How does a helix grip a surface where greasy side chains lie among charges and exposed backbone groups? It has to cover the nonpolar atoms without stranding the polar ones. That is the problem at this site on the iron-sulfur cluster insertion protein ErpA from Baumannia cicadellinicola subsp. Homalodisca coagulata.

The target sequence is: MNEMIRFPLQLTDSAINRIKTLIAEEANPHLKFRVYITGGGCSGLQYGFTFDDKVNEEDIAIEKQGVVLIVDPISLQYLLGGLVDYSEGLKGSRFFIINPNVQTTCSCGSSFSMT

The starting minibinder, 79 residues long, is: DEDLKKIEEKIEKTEEHFRKNMKKIIEIYEKVKNTPGGSKEWKKLLIKLRNQIIFAILVLIRDLKNLIKLIEEIIEKNQ

The predicted pose of the binder on its target:
């Protein structure tokens, strides 16, 4: 891989390990990890995470450490420079994103605003 | 005729995506020019510029791969 070209949405080891565990628990070895943005949440935009065995024509896909990440390009534009992480704690277990492009993030990290 | 229209539409869409992405790249570059070199903000803008360029490359590669797939399907359909 060329060090000059780095995929602009990264995953932590914690996130990768959790994704692998969840995929291993399914009977479908073709599952891929989808990250997306949708309307809603306390700040007007919301991160979504799901597993999907279908890659749409418009999707951008990349493999990282045995996990295939899929993102539509509209969502990826908002996520440039972001980092997907996974947390276990008293507030529950969840995927979340550290996103340098946002002005405001909800304390749980699941919603954000660009202003 | 209809197959050629599909190819033409994908070519036009590819051009539109690239044009829009180049516009965003230029906008970020203009901000770099207007920021004192070596500052924290200047470095943040350069990282944003690099990421926007990578995004433009990724979108273009996707668009061109989809165009190749369409052409291959048309060739196979007509033997």
């Amino acid at each position: 891989m060329n060090e000059m070209i780095r995929f602009p949405l990264q995953l932590t080891d914690s996130a990768i390990n959790r994704i692998k565990t969840l995929i291993a628990e399914e009977a479908n070895p073709h599952l891929k990890f989808r990250v997306y943005i949708t309307g809603g949440g306390c700040s007007g935009l919301q991160y979504g995470f799901t597993f999907d065995d279908k890659v749409n024509e418009e999707d951008i896909a990349i493999e990282k450490q045995g996990v295939v990440l899929i993102v539509d390009p509209i969502s990826l534009q908002y996520l440039l420079g972001g980092l997907v992480d996974y947390s276990e704690g008293l507030k529950g277990s969840r995927f979340f994103i550290i996103n340098p492009n946002v002005q405001t993030t909800c304390s749980c990290g699941s919603s954000f605003s660009m202003t | 005729d209809e197959d050629l229209k599909k190819i033409e539409e994908k070519i036009e869409k590819t051009e539109e995506h690239f044009r829009k992405n180049m516009k965003k790249i230029i906008e970020i570059y203009e901000k770099v020019k207007n920021t004192p070199g070596g500052s924290k903000e200047w470095k943040k803008l350069l990282i944003k510029l690099r990421n926007q360029i990578i995004f433009a490359i990724l979108v273009l590669i996707r668009d061109l791969k989809n165009l190749i797939k369409l052409i291959e399907e048309i060739i196979e359909k007509n033997q």

The binder's second helix lies across the target's N-terminal loop (Ile5 to Pro8), a strand carrying Ile60, and a mostly helical patch from Pro73 to Leu80. Target Glu57 and Glu58 form an acidic edge. All structures and binding effects here are computational estimates, which only experiments could confirm. Each step mutates the best design so far and is judged against it.

We begin with Asn21→Leu in the binder's first helix, where the asparagine only grazes target Gln77. The predicted effect is negative. The mutant cannot be placed reliably on the target, so its contacts offer no explanation, and Asn21 stays.

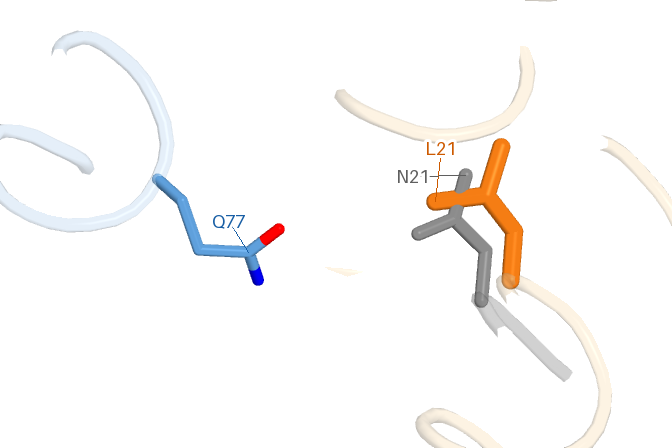
Asn21→Leu beside target Gln77, with the old side chain in gray, the new one in orange and the target in blue. Only one of the repeated predictions is pictured each time, with dashes for its possible hydrogen bonds; only those that persist from model to model count as bonds in the text.

Gln52→Trp + Leu58→Trp takes us to the second helix. Gln52 hydrogen-bonds to target Gln77, while Leu58 rests against target Phe7, Pro8 and Ile60. The pair is predicted to strengthen binding greatly, and both mutations are carried forward. Trp52 lies against target Gln77 and Leu80. Trp58 spans target Met1, Phe7, Pro8 and Ile62 and hydrogen-bonds to the backbone of Ile5. The broad indole rings probably bury enough surface to outweigh the lost hydrogen bonds to Gln77, including one from binder Lys24, but this step cannot divide the credit between them.

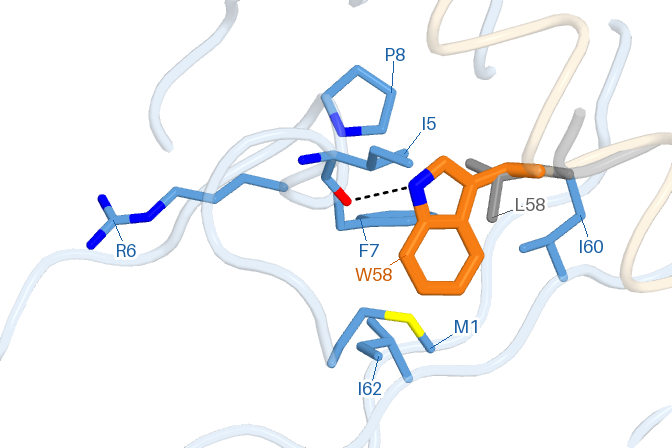
Leu58→Trp among target Met1, Ile5, Phe7, Pro8, Ile60 and Ile62.

Phe55→Leu alters the residue covering target Pro73, Leu76, Gln77 and Leu80. The modelled interaction gets weaker, and the mutation is dropped. Leucine no longer reaches Pro73, and binder Trp58 loses several of its contacts with the N-terminal loop. The ring may both fill this patch and help seat its neighbor.

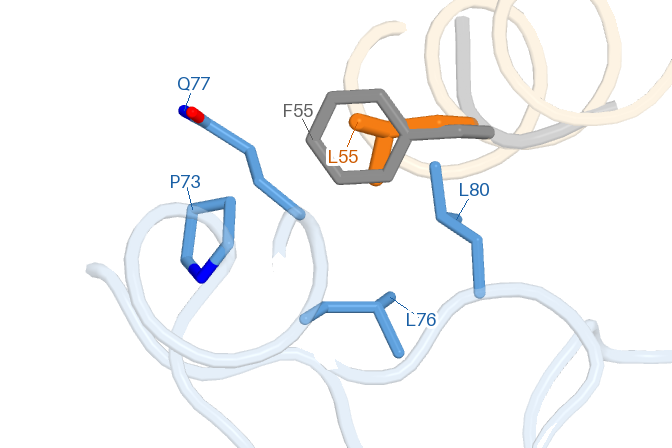
Phe55→Leu facing target Pro73, Leu76, Gln77 and Leu80.

Phe55→Tyr starts from the same four contacts. It is computed to be slightly favorable and is kept. Tyrosine preserves the packing and adds hydrogen bonds to target Gln77 and the backbone of Pro73. The gain may be small because a hydroxyl must give up water to make such bonds.

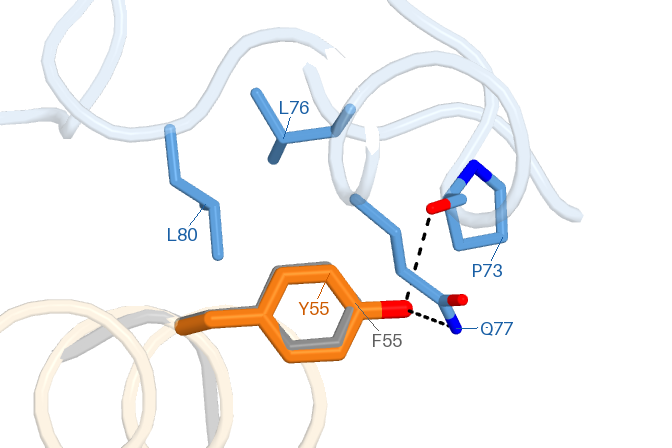
Phe55→Tyr with target Pro73, Leu76, Gln77 and Leu80.

Next comes Trp58→Thr, at a side chain that touches target Met1, Phe7, Pro8 and Ile62. This is predicted to weaken binding, so tryptophan remains. Threonine contacts only target Ile60 and seems too short to bridge loop and strand.

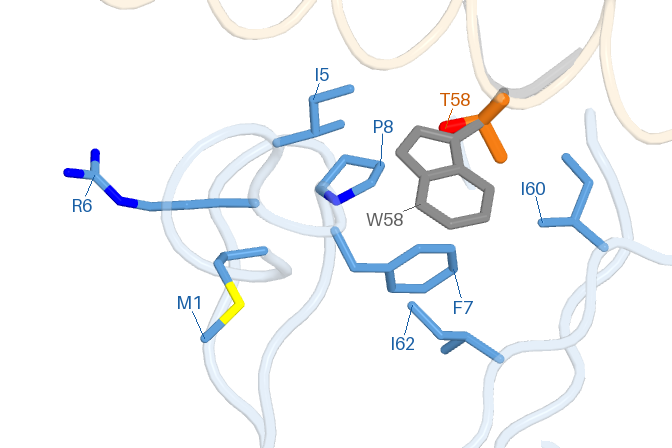
Trp58→Thr near target Met1, Phe7, Pro8, Ile60 and Ile62.

In Ile54→Phe, the outgoing isoleucine leans on target Pro8 alone. The predicted effect is positive, and Phe54 joins the best design so far. Its ring contacts target Ile5, Arg6 and Pro8, while binder Trp58 gains packing against Ile5 and a hydrogen bond to the Arg6 backbone. Fuller coverage of the loop apparently outweighs having the positive charges of binder Arg50 and target Arg6 close together.

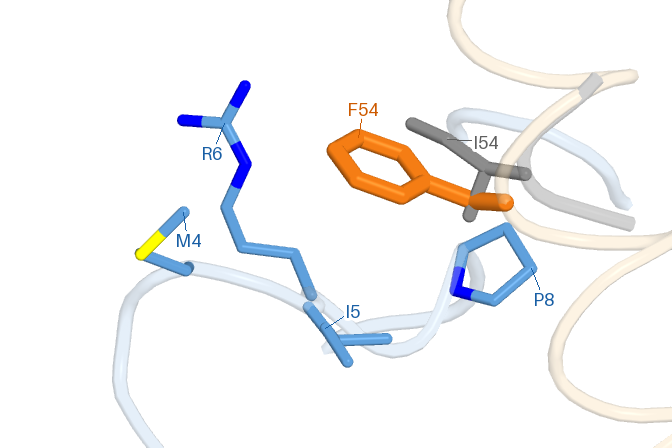
Ile54→Phe alongside target Met4, Ile5, Arg6 and Pro8.

Tyr55→Leu returns to the target's Pro73 to Leu80 patch, where tyrosine both packs and makes two hydrogen bonds. The mutation is computed to be strongly unfavorable and is set aside. Leucine touches only target Leu76 and Gln77, both hydrogen bonds disappear, and binder Trp52 loses target Leu80. Leucine has now fallen short of two aromatic residues here, which suggests that the ring itself matters.

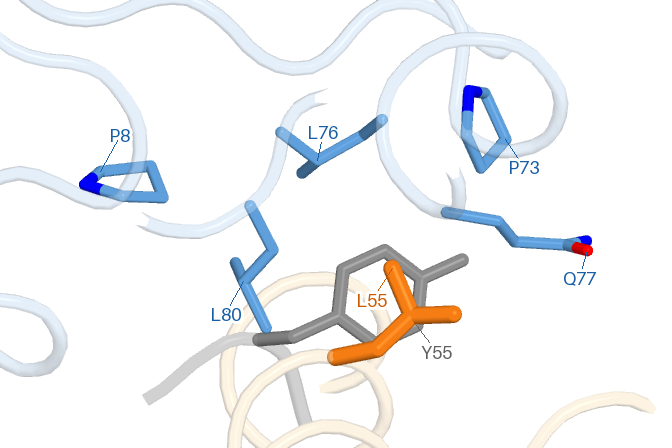
Tyr55→Leu with target Pro8, Pro73, Leu76, Gln77 and Leu80.

Now consider Asn51→Tyr + Trp58→Leu. Asn51 merely brushes target Pro8, Leu80 and Gly81. Trp58 at this stage contacts target Ile5, Phe7, Pro8, Ile60 and Ile62, as well as the Arg6 backbone. The modelled interaction gets much weaker, and neither mutation is kept. Tyr51 meets target Pro8 and Gly81 and hydrogen-bonds to the Met4 backbone, but Leu58 retains only Pro8 and Ile60, and binder Phe54 loses much of its hold on the loop. The smaller residue at 58 is a plausible cause, though Tyr51 may contribute.

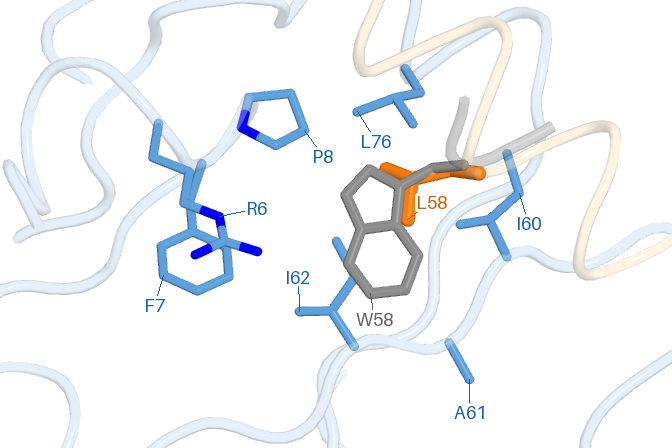
Trp58→Leu amid target Arg6, Phe7, Pro8, Ile60, Ile62 and Leu76.

Asn66→Gln adds one methylene to a side chain that hydrogen-bonds to the backbone of target Glu57. Binding is predicted to weaken, leaving Asn66 in place. Glutamine still makes that bond, but the salt bridge from binder Lys10 to Glu57 is lost, along with some packing on target Asp59 and Ile60. Perhaps keeping the bond with a longer side chain nudges the binder out of position.

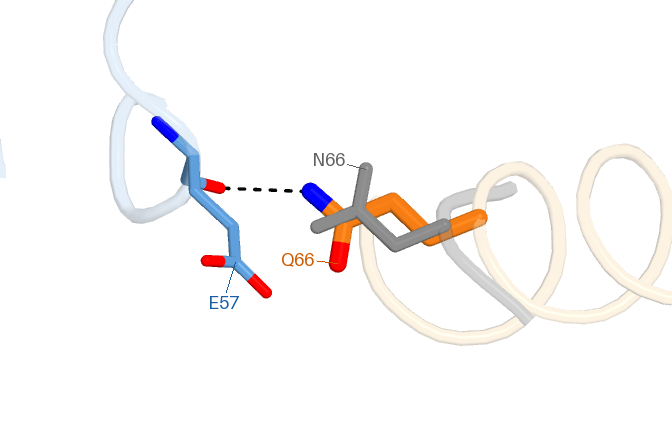
Asn66→Gln next to target Glu57.

Trp52→Gln + Trp58→Leu restores two starting residues, replacing one indole on target Gln77 and Leu80 and another between the target's loop and strand. The predicted effect is large and negative, so both tryptophans stay. Gln52 finds no lasting partner, and Leu58 touches just target Phe7 and Leu76. Binder Phe54 and Tyr55 apparently cannot make up for the pair.

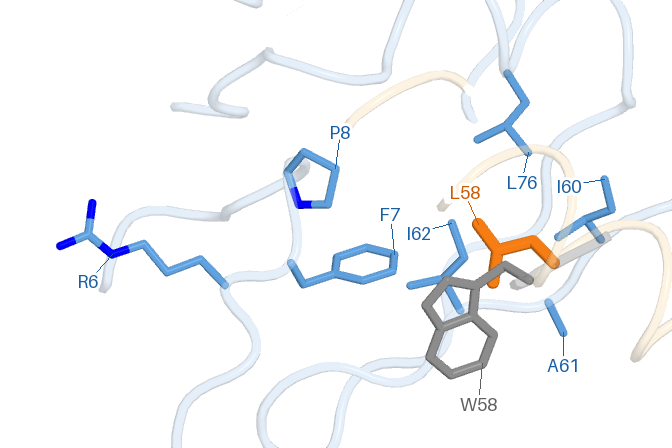
Trp58→Leu shown with target Phe7, Pro8, Ile60, Ile62 and Leu76.

Trp58→Leu + Asn66→Tyr changes the bridge between loop and strand together with the residue bonded to the backbone of target Glu57. This combination is computed to be highly unfavorable and is discarded. Leu58 keeps target Phe7, Pro8 and Ile60 but loses Ile5, Ile62 and the bond to Arg6. Tyr66 rests on Glu57 without a hydrogen bond, and binder Lys10 loses its salt bridge. Either mutation could be costly, although every return to Leu58 has accompanied a large setback.

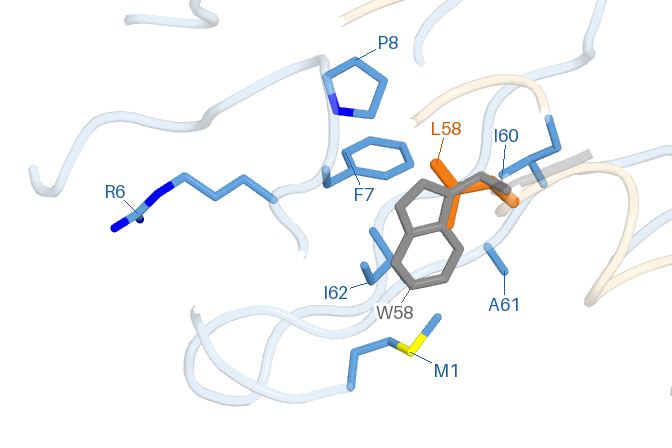
Trp58→Leu near target Met1, Arg6, Phe7, Pro8, Ile60 and Ile62.

Trp58→Tyr exchanges the ring that covers target Ile5, Phe7, Pro8, Ile60 and Ile62 and bonds to the Arg6 backbone. Predicted binding is essentially unchanged, and Trp58 is retained. Tyrosine covers the same residues and bonds to the Ile5 backbone instead. The position therefore seems to suit a large aromatic residue with a hydrogen-bond donor, whether indole or phenol.

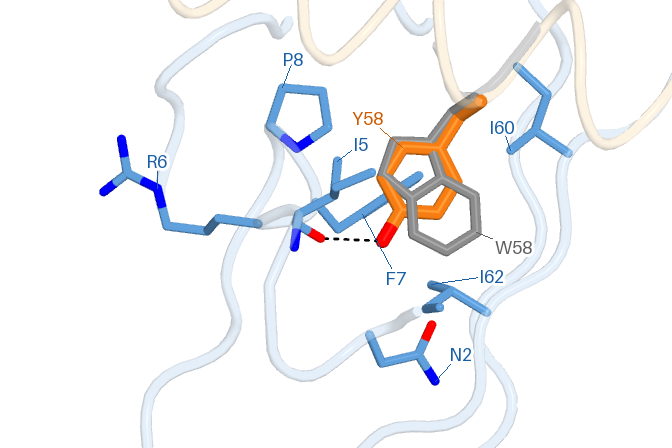
Trp58→Tyr among target Ile5, Arg6, Phe7, Pro8, Ile60 and Ile62.

With Asn51→Thr, we revisit the residue in glancing contact with target Pro8, Leu80 and Gly81. The modelled interaction weakens, so asparagine stays. Threonine settles against Leu80, while binder Phe54 loses Pro8. Its β-branched side chain may disturb the neighboring packing, although the contacts leave this uncertain.

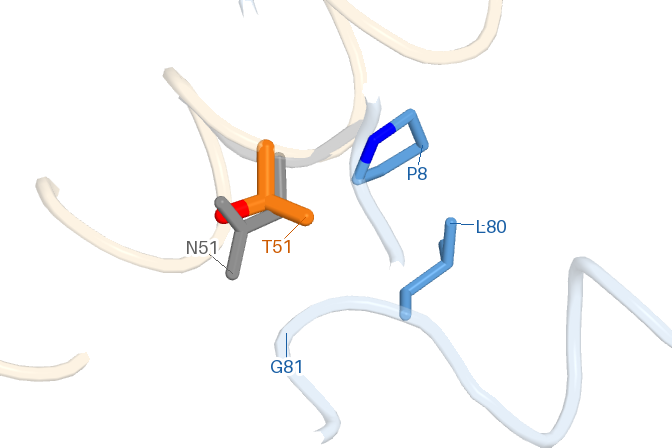
Asn51→Thr beside target Pro8, Leu80 and Gly81.

Phe54→Glu + Arg62→Val changes the charge at two positions. Phe54 lies on target Ile5, Arg6 and Pro8, while Arg62 runs along target Glu58, Asp59 and Ile60 and bonds to the Glu58 backbone. The computed effect is about neutral, and the pair is not adopted. Glu54 still contacts Arg6 and Pro8 and forms a salt bridge with Arg6. Val62 keeps contact with Glu58 and Ile60 but lacks the hydrogen bond. Charge pairing may offset the lost contacts, but neither mutation is tested alone.

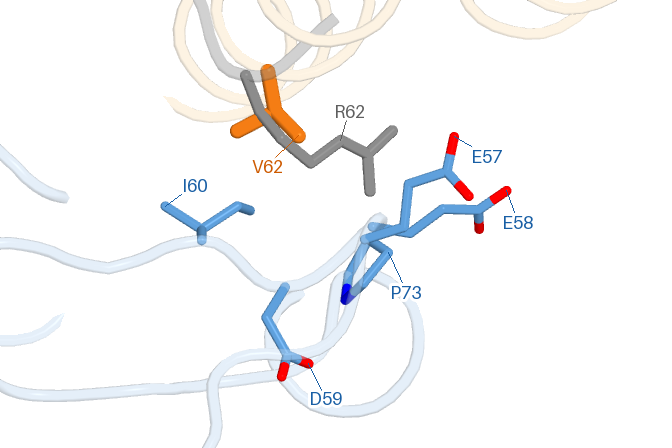
Arg62→Val with target Glu57, Glu58, Asp59, Ile60 and Pro73.

Phe54→Asp + Trp58→Met replaces both rings that lie along the target's Ile5 to Pro8 loop. Together they are predicted to weaken binding sharply, and neither is carried forward. No dependable bound arrangement emerges, so lost coverage of the loop is only a guess at the cause.

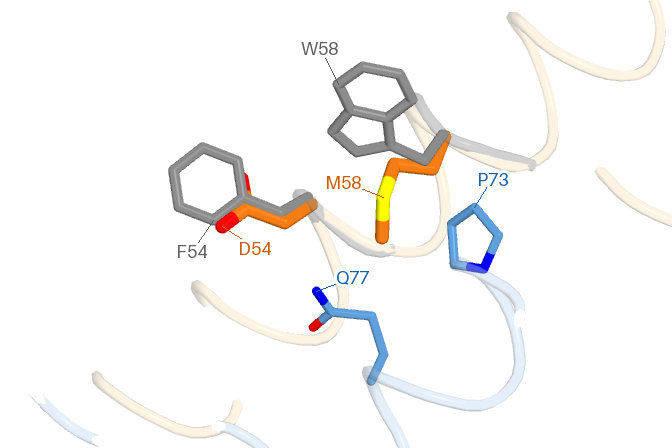
Phe54→Asp + Trp58→Met, with the old binder laid onto the new pose and target Pro73 and Gln77 drawn.

The best design overall carries Gln52→Trp + Ile54→Phe + Phe55→Tyr + Leu58→Trp. It is predicted to bind much more strongly than the starting design, and its interface is modelled with confidence.

Its sequence is: DEDLKKIEEKIEKTEEHFRKNMKKIIEIYEKVKNTPGGSKEWKKLLIKLRNWIFYAIWVLIRDLKNLIKLIEEIIEKNQ

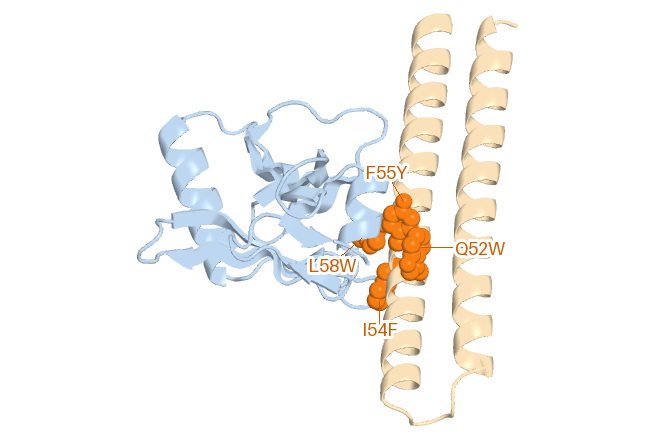
The whole final complex, with the target in pale blue, the binder in pale orange and the side chains that differ from the start as orange spheres.

For this target, the predictions favor an aromatic face on the binder's second helix. Position 58 does best with tryptophan or tyrosine, which spans the target's loop and strand and bonds to the loop backbone. Position 55 prefers a ring over the target's Pro73 to Leu80 patch, with tyrosine slightly ahead of phenylalanine. At 54, phenylalanine improves on isoleucine, and glutamate paired with target Arg6 is tolerated, at least alongside Val62. Tryptophan at 52 covers target Gln77 and Leu80, though its separate contribution is unknown.

Around that face, the predictions favor keeping the binder's asparagines at 21, 51 and 66, and the best design meets the acidic edge through Lys10, Arg62 and Asn66. They argue against smaller, nonaromatic side chains at 55 and 58, and against assuming that a residue with little target contact is free to change.